# Mutating a nanobody against a Thermus putative sensory transduction regulator

The target is a putative sensory transduction regulator from Thermus, or possibly one domain of it.

Target sequence: MTETWIQPLTREHVREILEGLDLKVLTDPDGDPMVILADERVKALAFAAFAVSPGQVLSYIAQVQGAPDWPEEEALRRVNAWNAERRWPRAFLRKGRIHLDYHWDLEEGIHPALLRSLLFNALAGTVHFLLWLEGLEA

Starting nanobody, numbered sequentially along the chain: QVQLQESGGGLVQAGGSLRLSCAASGSNISKLVVGWYRQAPGKQREFVAISFKDFTGYAGSVKGRFTISRDNAKNTVYLQMNSLEPEDTAVYYCNVFRKYDDYWGQGTQVTVSA

Structure prediction before any mutation:
């Protein structure tokens, strides 16, 4: 069975994959698919959205809520440690809040299997970040 | 631009109740993640409660005592605070966000006397 190359990527391609992962898919104020990522073992959670730009950049953007309220320097040290040890998602502090993101230039399209892997890896990496942040995984 | 205005703070005795309000303008809160945070003197700002659609989440220190809700018709978010303790004394801030953007109110003072 041959899967069809995706070009151009649309929100609906992303939404369909997220629904196939048995996630409750919400819609953010921009009309983009959004999910809430949580784990019962940790207090922090993430509000994660996927956007497709007119230039065919797929953007994963998540904001972490309920993380410990560290001083700025401590928070910066922690996000730097994550980035030094992990390939994705990128972690950073913006206006006092921890964000995670990851972006892909898909101007030339993408195979559906790779798209599923990108989405899963961003989401799984985010859950890993939440556990890591609270000391439950290395 | 989203603008937020908190109200309903004040002085209350321990064991009492208050309801905080956050009126929003410039965007429809039914589509936003909305939350409450607080900052006590000399402390970092801390998470209190968050709501998006049917999802709600609470800090452990307030779970069971505080309830976040919204009235979409009035474009307003509420925080019902029951069984107040002196440790709840803080400036309470309303927050909404999406992706990289955060919007905050000016805060409302809550003081709980012993």
């Amino acid at each position: 069975m041959t899967e069809t190359w995706i070009q151009p990527l649309t929100r609906e391609h992303v939404r369909e994959i997220l629904e196939g992962l048995d996630l409750k898919v919400l819609t953010d104020p921009d009309g983009d698919p959004m999910v809430i990522l949580a784990d019962e073992r940790v207090k922090a959670l993430a509000f994660a959205a996927f956007a497709v730009s007119p230039g065919q950049v797929l953007s994963y953007i998540a904001q972490v809520q309920g993380a410990p309220d560290w001083p700025e320097e401590e928070a910066l040290r922690r996000v730097n440690a994550w980035n030094a040890e992990r390939r994705w998602p990128r972690a950073f502090l913006r206006k006092g809040r921890i964000h995670l993101d990851y972006h892909w230039d898909l101007e030339e399209g993408i195979h559906p299997a790779l798209l599923r892997s990108l989405l899963f890896n961003a989401l799984a990496g985010t859950v890993h970040f939440l556990l890591w942040l609270e000391g439950l995984e290395a | 631009q989203v603008q937020l205005q908190e109200s309903g703070g004040g002085l209350v005795q321990a064991g009492g109740s208050l309801r905080l309000s956050c009126a929003a303008s410039g965007s429809n809160i039914s589509k936003l993640v909305v939350g409450w945070y607080r900052q006590a003197p000399g402390k970092q700002r801390e998470f209190v409660a968050i709501s998006f659609k049917d999802f709600t989440g609470y800090a452990g220190s307030v779970k069971g005592r505080f309830t976040i809700s919204r009235d979409n018709a009035k474009n307003t978010v509420y925080l019902q605070m029951n069984s107040l303790e002196p440790e709840d004394t803080a400036v309470y801030y309303c927050n909404v966000f999406r992706k990289y953007d955060d919007y905050w109110g000016q805060g409302t003072q809550v003081t709980v006397s012993a």

All structures and changes in binding described here come from prediction, not measurement.

## 1. Position 54, D to E

Changing D to E at position 54, in CDR2, leaves predicted binding about the same. The aspartate only grazes target K24, and the glutamate finds no lasting partner. The mutation keeps the negative charge and extends its reach, but there seems to be little at this edge of the interface to gain or lose. The starting design remains the current lead.

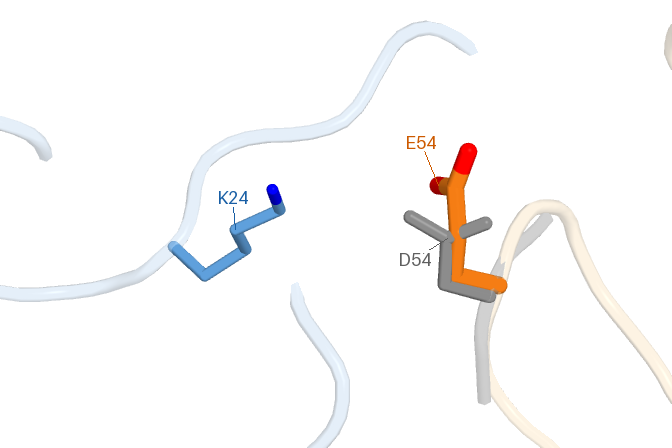
D to E at position 54 near target K24, with the old side chain in gray, the new one in orange and target residues in blue. Throughout, dashed lines are the polar contacts of just the one model drawn; some don't hold up in repeat predictions, and the text doesn't count them.

## 2. Position 32, L to Y

With L to Y at position 32, in CDR1, the modelled interface deteriorates. The leucine rests against P29 in a target loop, whereas the tyrosine hardly reaches it. Binder K31 also loses P29, binder V33 loses target F47, and binder F47 loses target G66, while binder Q44 picks up target P68. Changes this widespread suggest that the bulky ring shifts how the nanobody sits. The leucine stays.

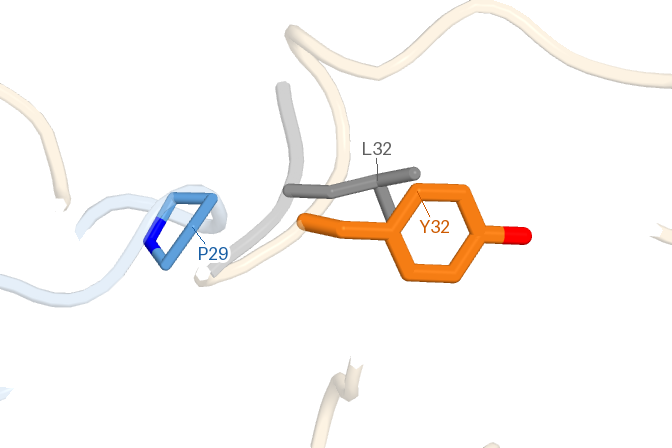
L to Y at position 32 beside target P29, with the old binder laid onto the new pose.

## 3. Position 102, D to A

The mutation D to A at position 102, in CDR3, is predicted to destabilize the complex. The aspartate hydrogen-bonds to target Q63 and lies against target R97, forming a salt bridge with it. Alanine can supply neither polar interaction, which probably explains the loss, although the mutant cannot be placed reliably enough to read its contacts. It is set aside.

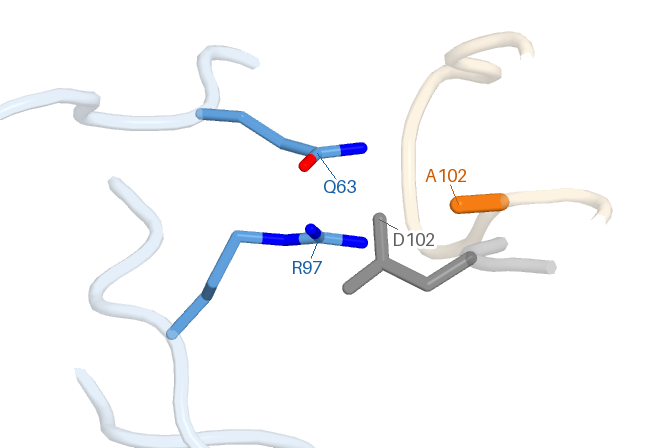
D to A at position 102, with target Q63 and R97.

## 4. Position 100, Y to F

The mutant with Y to F at position 100, in CDR3, ranks lower. The tyrosine nestles among target I61, F92, R94 and D101, hydrogen-bonds to target D101 and H103, and makes a backbone hydrogen bond to target R94. Phenylalanine keeps the ring but lacks the hydroxyl. Its pose is uncertain, so I can only infer that this partly polar site needs the hydroxyl's hydrogen bonds as well as the ring. The tyrosine is kept.

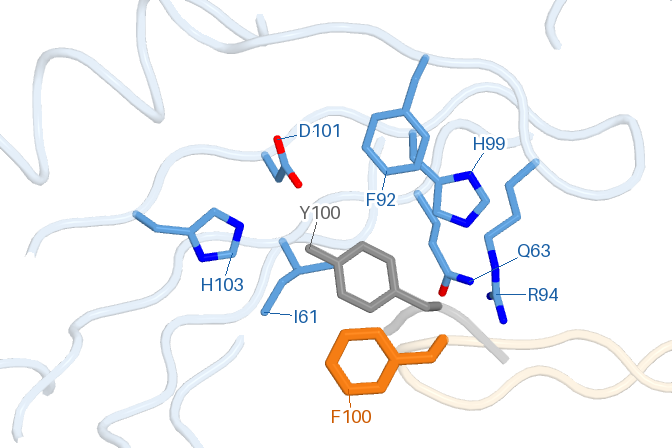
Y to F at position 100, with target residues including I61, F92, R94, D101 and H103.

## 5. Position 33, V to P

For V to P at position 33, in CDR1, the result is a predicted gain. Both side chains lie against target F47, so the direct contact changes little. Elsewhere, binder F52 now reaches that same ring, and binder D101 gains a backbone hydrogen bond to target Q63. Proline preserves a compact nonpolar surface while restricting the backbone, and may thereby help settle the neighbouring loops against the target. This mutant becomes the current lead.

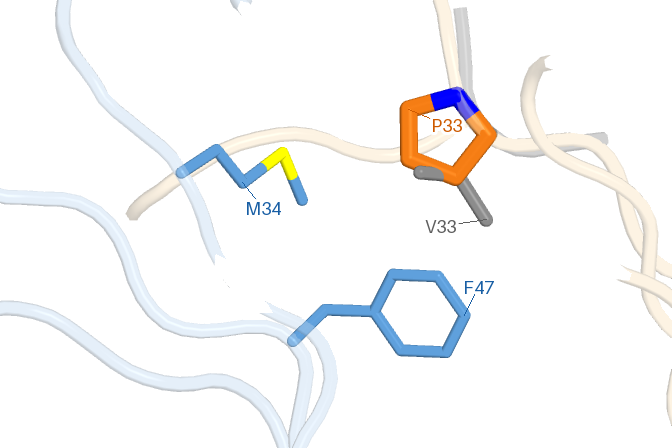
V to P at position 33, with target M34 and F47.

## 6. Position 98, R to P

Introducing R to P at position 98, in CDR3, brings a large predicted loss. The arginine leans on target P29 and forms a salt bridge with target D30. Proline removes the charge and the long side chain, and also constrains a backbone that has to present K99 and Y100 to the target. With no dependable model of the bound mutant, these possible causes cannot be separated. The current lead keeps its arginine.

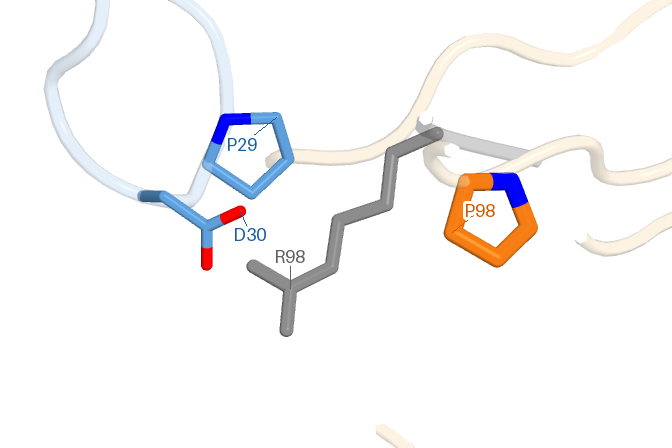
R to P at position 98, with target P29 and D30.

## 7. Position 97, F to Y

The mutant carrying F to Y at position 97, in CDR3, ranks far lower. The phenylalanine sits against F47, Q63 and Q65 on the target's strands. Tyrosine keeps F47 and Q63 but exchanges Q65 for M34.

Around it, binder I50 loses target Q65, and hydrogen bonds disappear between binder N95 and target R97 and between binder Y100 and target H103. New contacts, including a salt bridge from binder D101 to target K95, do not compensate. The added hydroxyl seems to disturb a close fit, and the mutation is dropped.

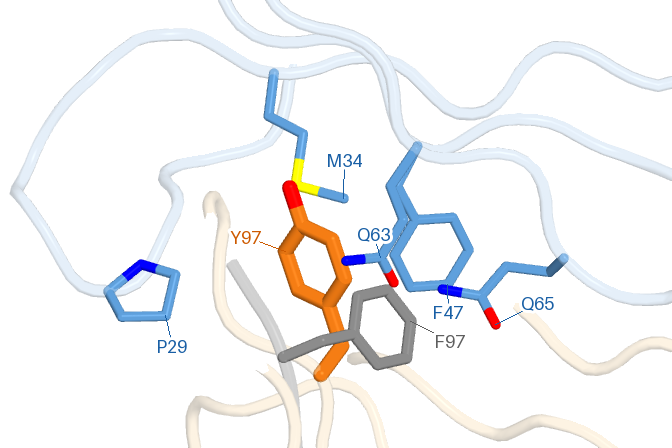
F to Y at position 97, with target P29, M34, F47, Q63 and Q65.

## 8. Position 97, F to W

Substituting F to W at position 97 is predicted to destabilize the complex severely. No trustworthy pose emerges, so we cannot say what replaces the phenylalanine's contacts with target F47, Q63 and Q65. The larger indole may simply not fit, which would agree with the response to tyrosine. The current lead is unchanged.

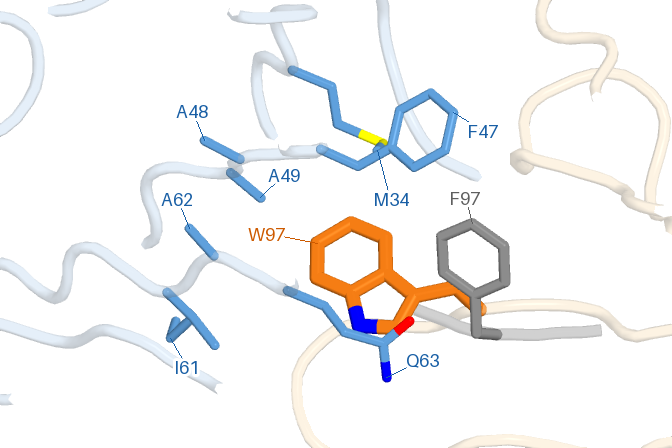
F to W at position 97, with target residues including M34, F47, I61 and Q63.

## 9. Position 102, D to E

With D to E at position 102, the modelled interface improves greatly. In the current lead, the aspartate's only steady interaction is its salt bridge with target R97. Glutamate retains that and adds a hydrogen bond to target Q65, presumably because the extra methylene lets the carboxylate serve both partners.

Binder Y100 also gains contact with target H99. The mutant comes out ahead even though binder Y37 and N95 lose hydrogen bonds to target R97 and binder F52 leaves target F47. It becomes the current lead, carrying P33 and E102.

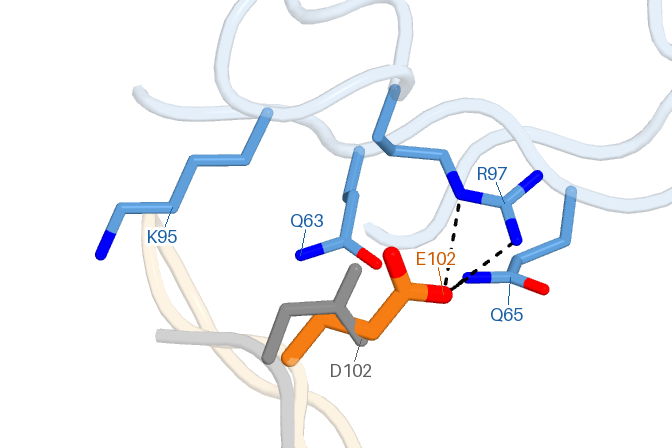
D to E at position 102, with target Q63, Q65, K95 and R97.

## 10. Position 57, G to S

The mutation G to S at position 57, in CDR2, is predicted to stabilize the complex. The glycine has no persistent contact with the target, and the serine merely brushes target L45. Farther away, binder K99 now lies against target D32. These contacts do not really explain the gain, though serine might steady CDR2 by limiting its backbone freedom. S57 joins P33 and E102 in the current lead.

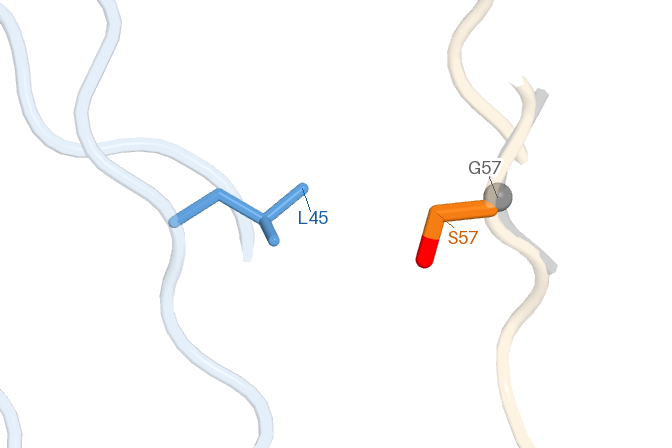
G to S at position 57, near target L45.

## 11. Position 102, E to D

Making the reverse mutation, E to D at position 102, gives a large predicted loss. The salt bridge to target R97 survives, but the hydrogen bond to target Q65 goes, as does binder Y100's contact with target H99. Binder F52 and F55 gain target F47, and binder N95 recovers its hydrogen bond to target R97, without making up the difference. Since the charge is identical, reach appears to be what matters, now with S57 present too. E102 stays.

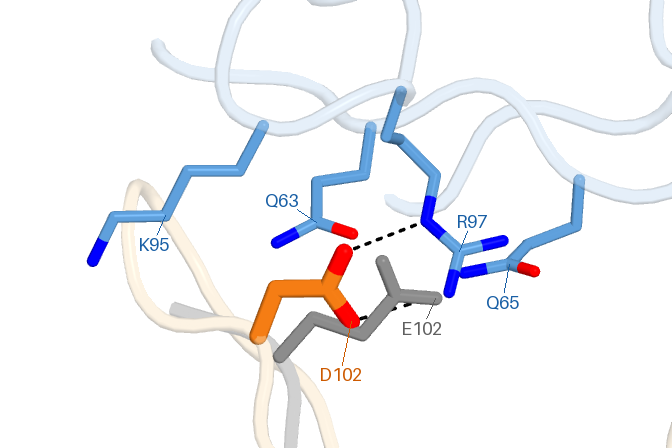
E to D at position 102, with target Q63, Q65, K95 and R97.

## 12. Position 100, Y to N

After Y to N at position 100, the modelled interface deteriorates sharply. Asparagine keeps the backbone hydrogen bond to target R94 and still touches target H99. However, it gives up the packing against target I61, F92, R94 and D101, along with the hydrogen bonds to target D101 and H103.

A new salt bridge from binder D101 to target R94 does not rescue it. Taken with the phenylalanine mutant, this suggests the site wants both a ring and a polar group at its far end. Y100 is retained.

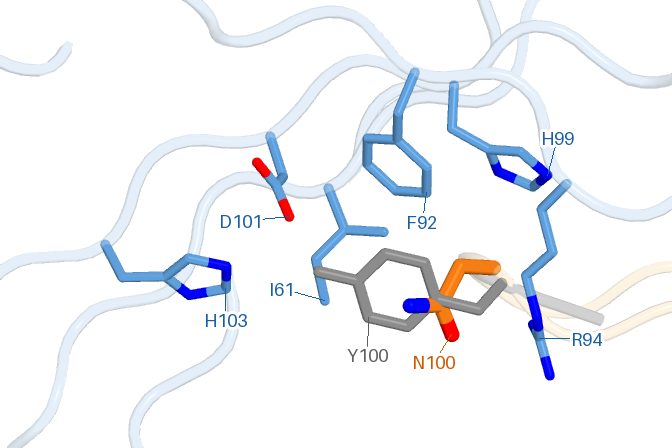
Y to N at position 100, with target I61, F92, R94, H99, D101 and H103.

## 13. Position 97, F to A

The F to A mutation at position 97 ranks far below the current lead. Alanine loses target F47 and makes only glancing contact with target Q63, Q65 and R97. The framework suffers too: binder Y37 loses its hydrogen bond to the backbone of target G66, and binder R45 its salt bridge with target D69. Removing the ring probably leaves a gap that loosens the surrounding interface, so shrinking this residue is no remedy for the trouble with larger rings. F97 remains.

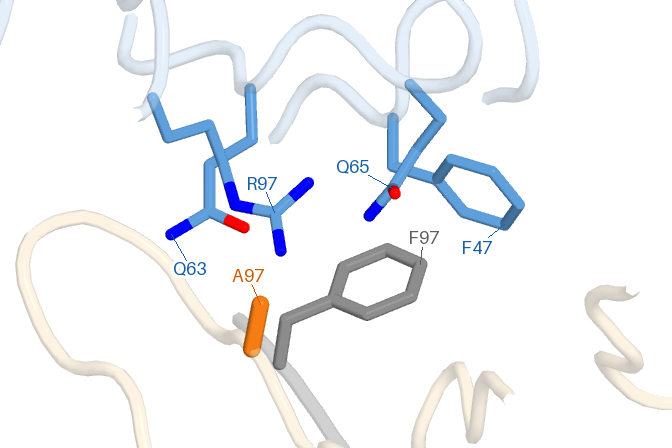
F to A at position 97, with target F47, Q63, Q65 and R97.

## 14. Position 101, D to E

Changing D to E at binder position 101, in CDR3, makes no appreciable difference to predicted binding. Either residue meets target Q63 through a backbone hydrogen bond, which need not depend on side-chain length. The same extension that pays off at position 102 finds no new partner here. The current lead keeps its aspartate.

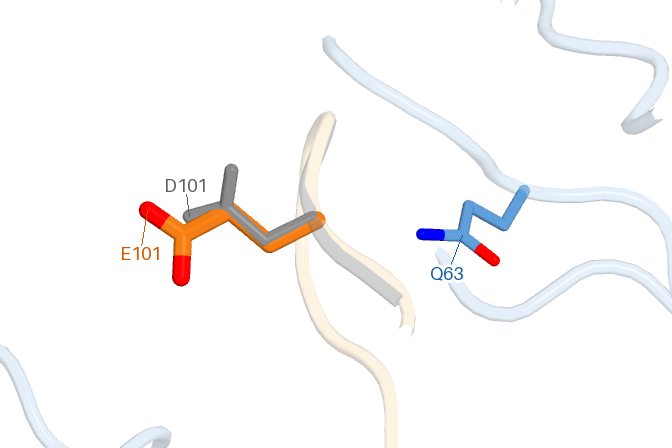
D to E at binder position 101, with target Q63.

## 15. Position 97, F to H

For F to H at position 97, the predicted loss is large. Histidine still touches target F47, Q63 and Q65, and even adds a hydrogen bond to Q65. Yet binder Y37 and F47 both lose their hold on target G66, and binder R45 loses its salt bridge with target D69. The local contacts alone would not suggest this outcome. Across all the replacements, the likeliest reading is that the site needs the size and nonpolar character of a plain phenyl ring. The mutation is not carried forward.

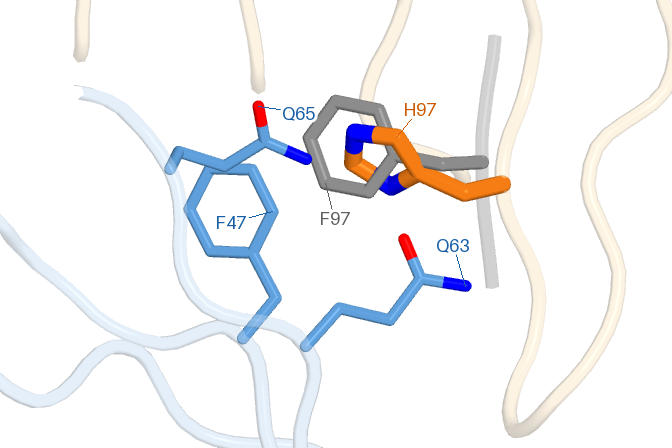
F to H at position 97, with target F47, Q63 and Q65.

## 16. Position 55, F to I

The mutation F to I at position 55, in CDR2, is predicted to destabilize the complex markedly. Phenylalanine spans target I36 and L45, while isoleucine touches only I36. Both are hydrophobic, so the loss probably reflects the branched side chain's inability to cover the whole patch. The current lead keeps F55.

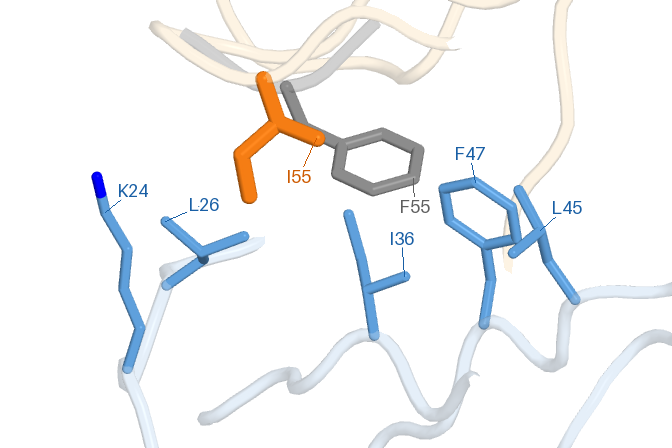
F to I at position 55, with target K24, L26, I36, L45 and F47.

## The best design and what the target wants

The best design combines V to P at position 33, G to S at position 57 and D to E at position 102. It ranks far higher than the start, and its interface is predicted with confidence.

Final sequence: QVQLQESGGGLVQAGGSLRLSCAASGSNISKLPVGWYRQAPGKQREFVAISFKDFTSYAGSVKGRFTISRDNAKNTVYLQMNSLEPEDTAVYYCNVFRKYDEYWGQGTQVTVSA

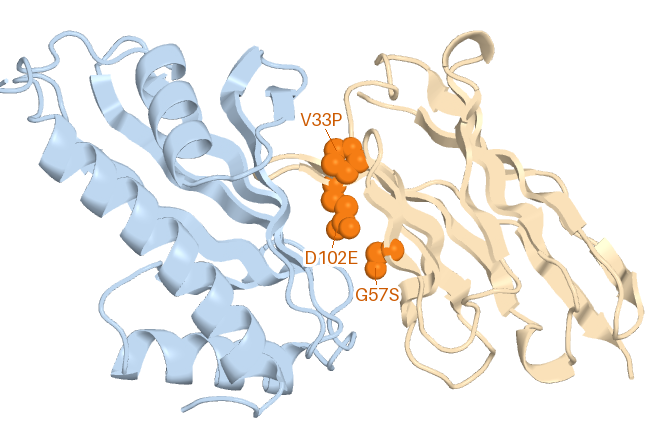
The whole final complex, with the target in pale blue, the binder in pale orange and side chains that differ from the start as orange spheres.

The predictions favor a binder whose CDR3 closely matches the target's exposed strands. Position 97 needs phenylalanine against target F47, Q63 and Q65. Position 100 needs tyrosine, with its ring by target I61 and F92 and its hydroxyl available to target D101 and H103. Position 102 needs an acid long enough to reach both target R97 and Q65, making glutamate the preferred residue. Between the aromatics, binder R98 and K99 offer positive charge to the acidic stretch of target D28, D30 and D32, though K99 was never varied.

Beside CDR3, the models favor nonpolar coverage: leucine at 32 on target P29, proline at 33 on target M34 and F47, and phenylalanine at 55 across target I36 and L45. Serine is preferred to glycine at 57, for reasons that remain unclear. Binder I50 and F52 extend the nonpolar surface, and framework Y37, Q44 and R45 contact target Q65, G66 and D69, but none of these was mutated. Positions 54 and 101 accept either acid.

The predictions argue against larger, smaller or more polar replacements for F97, against losing either the ring or the hydroxyl of Y100, and against shortening E102. They also disfavor tyrosine at 32, isoleucine at 55 and proline at 98.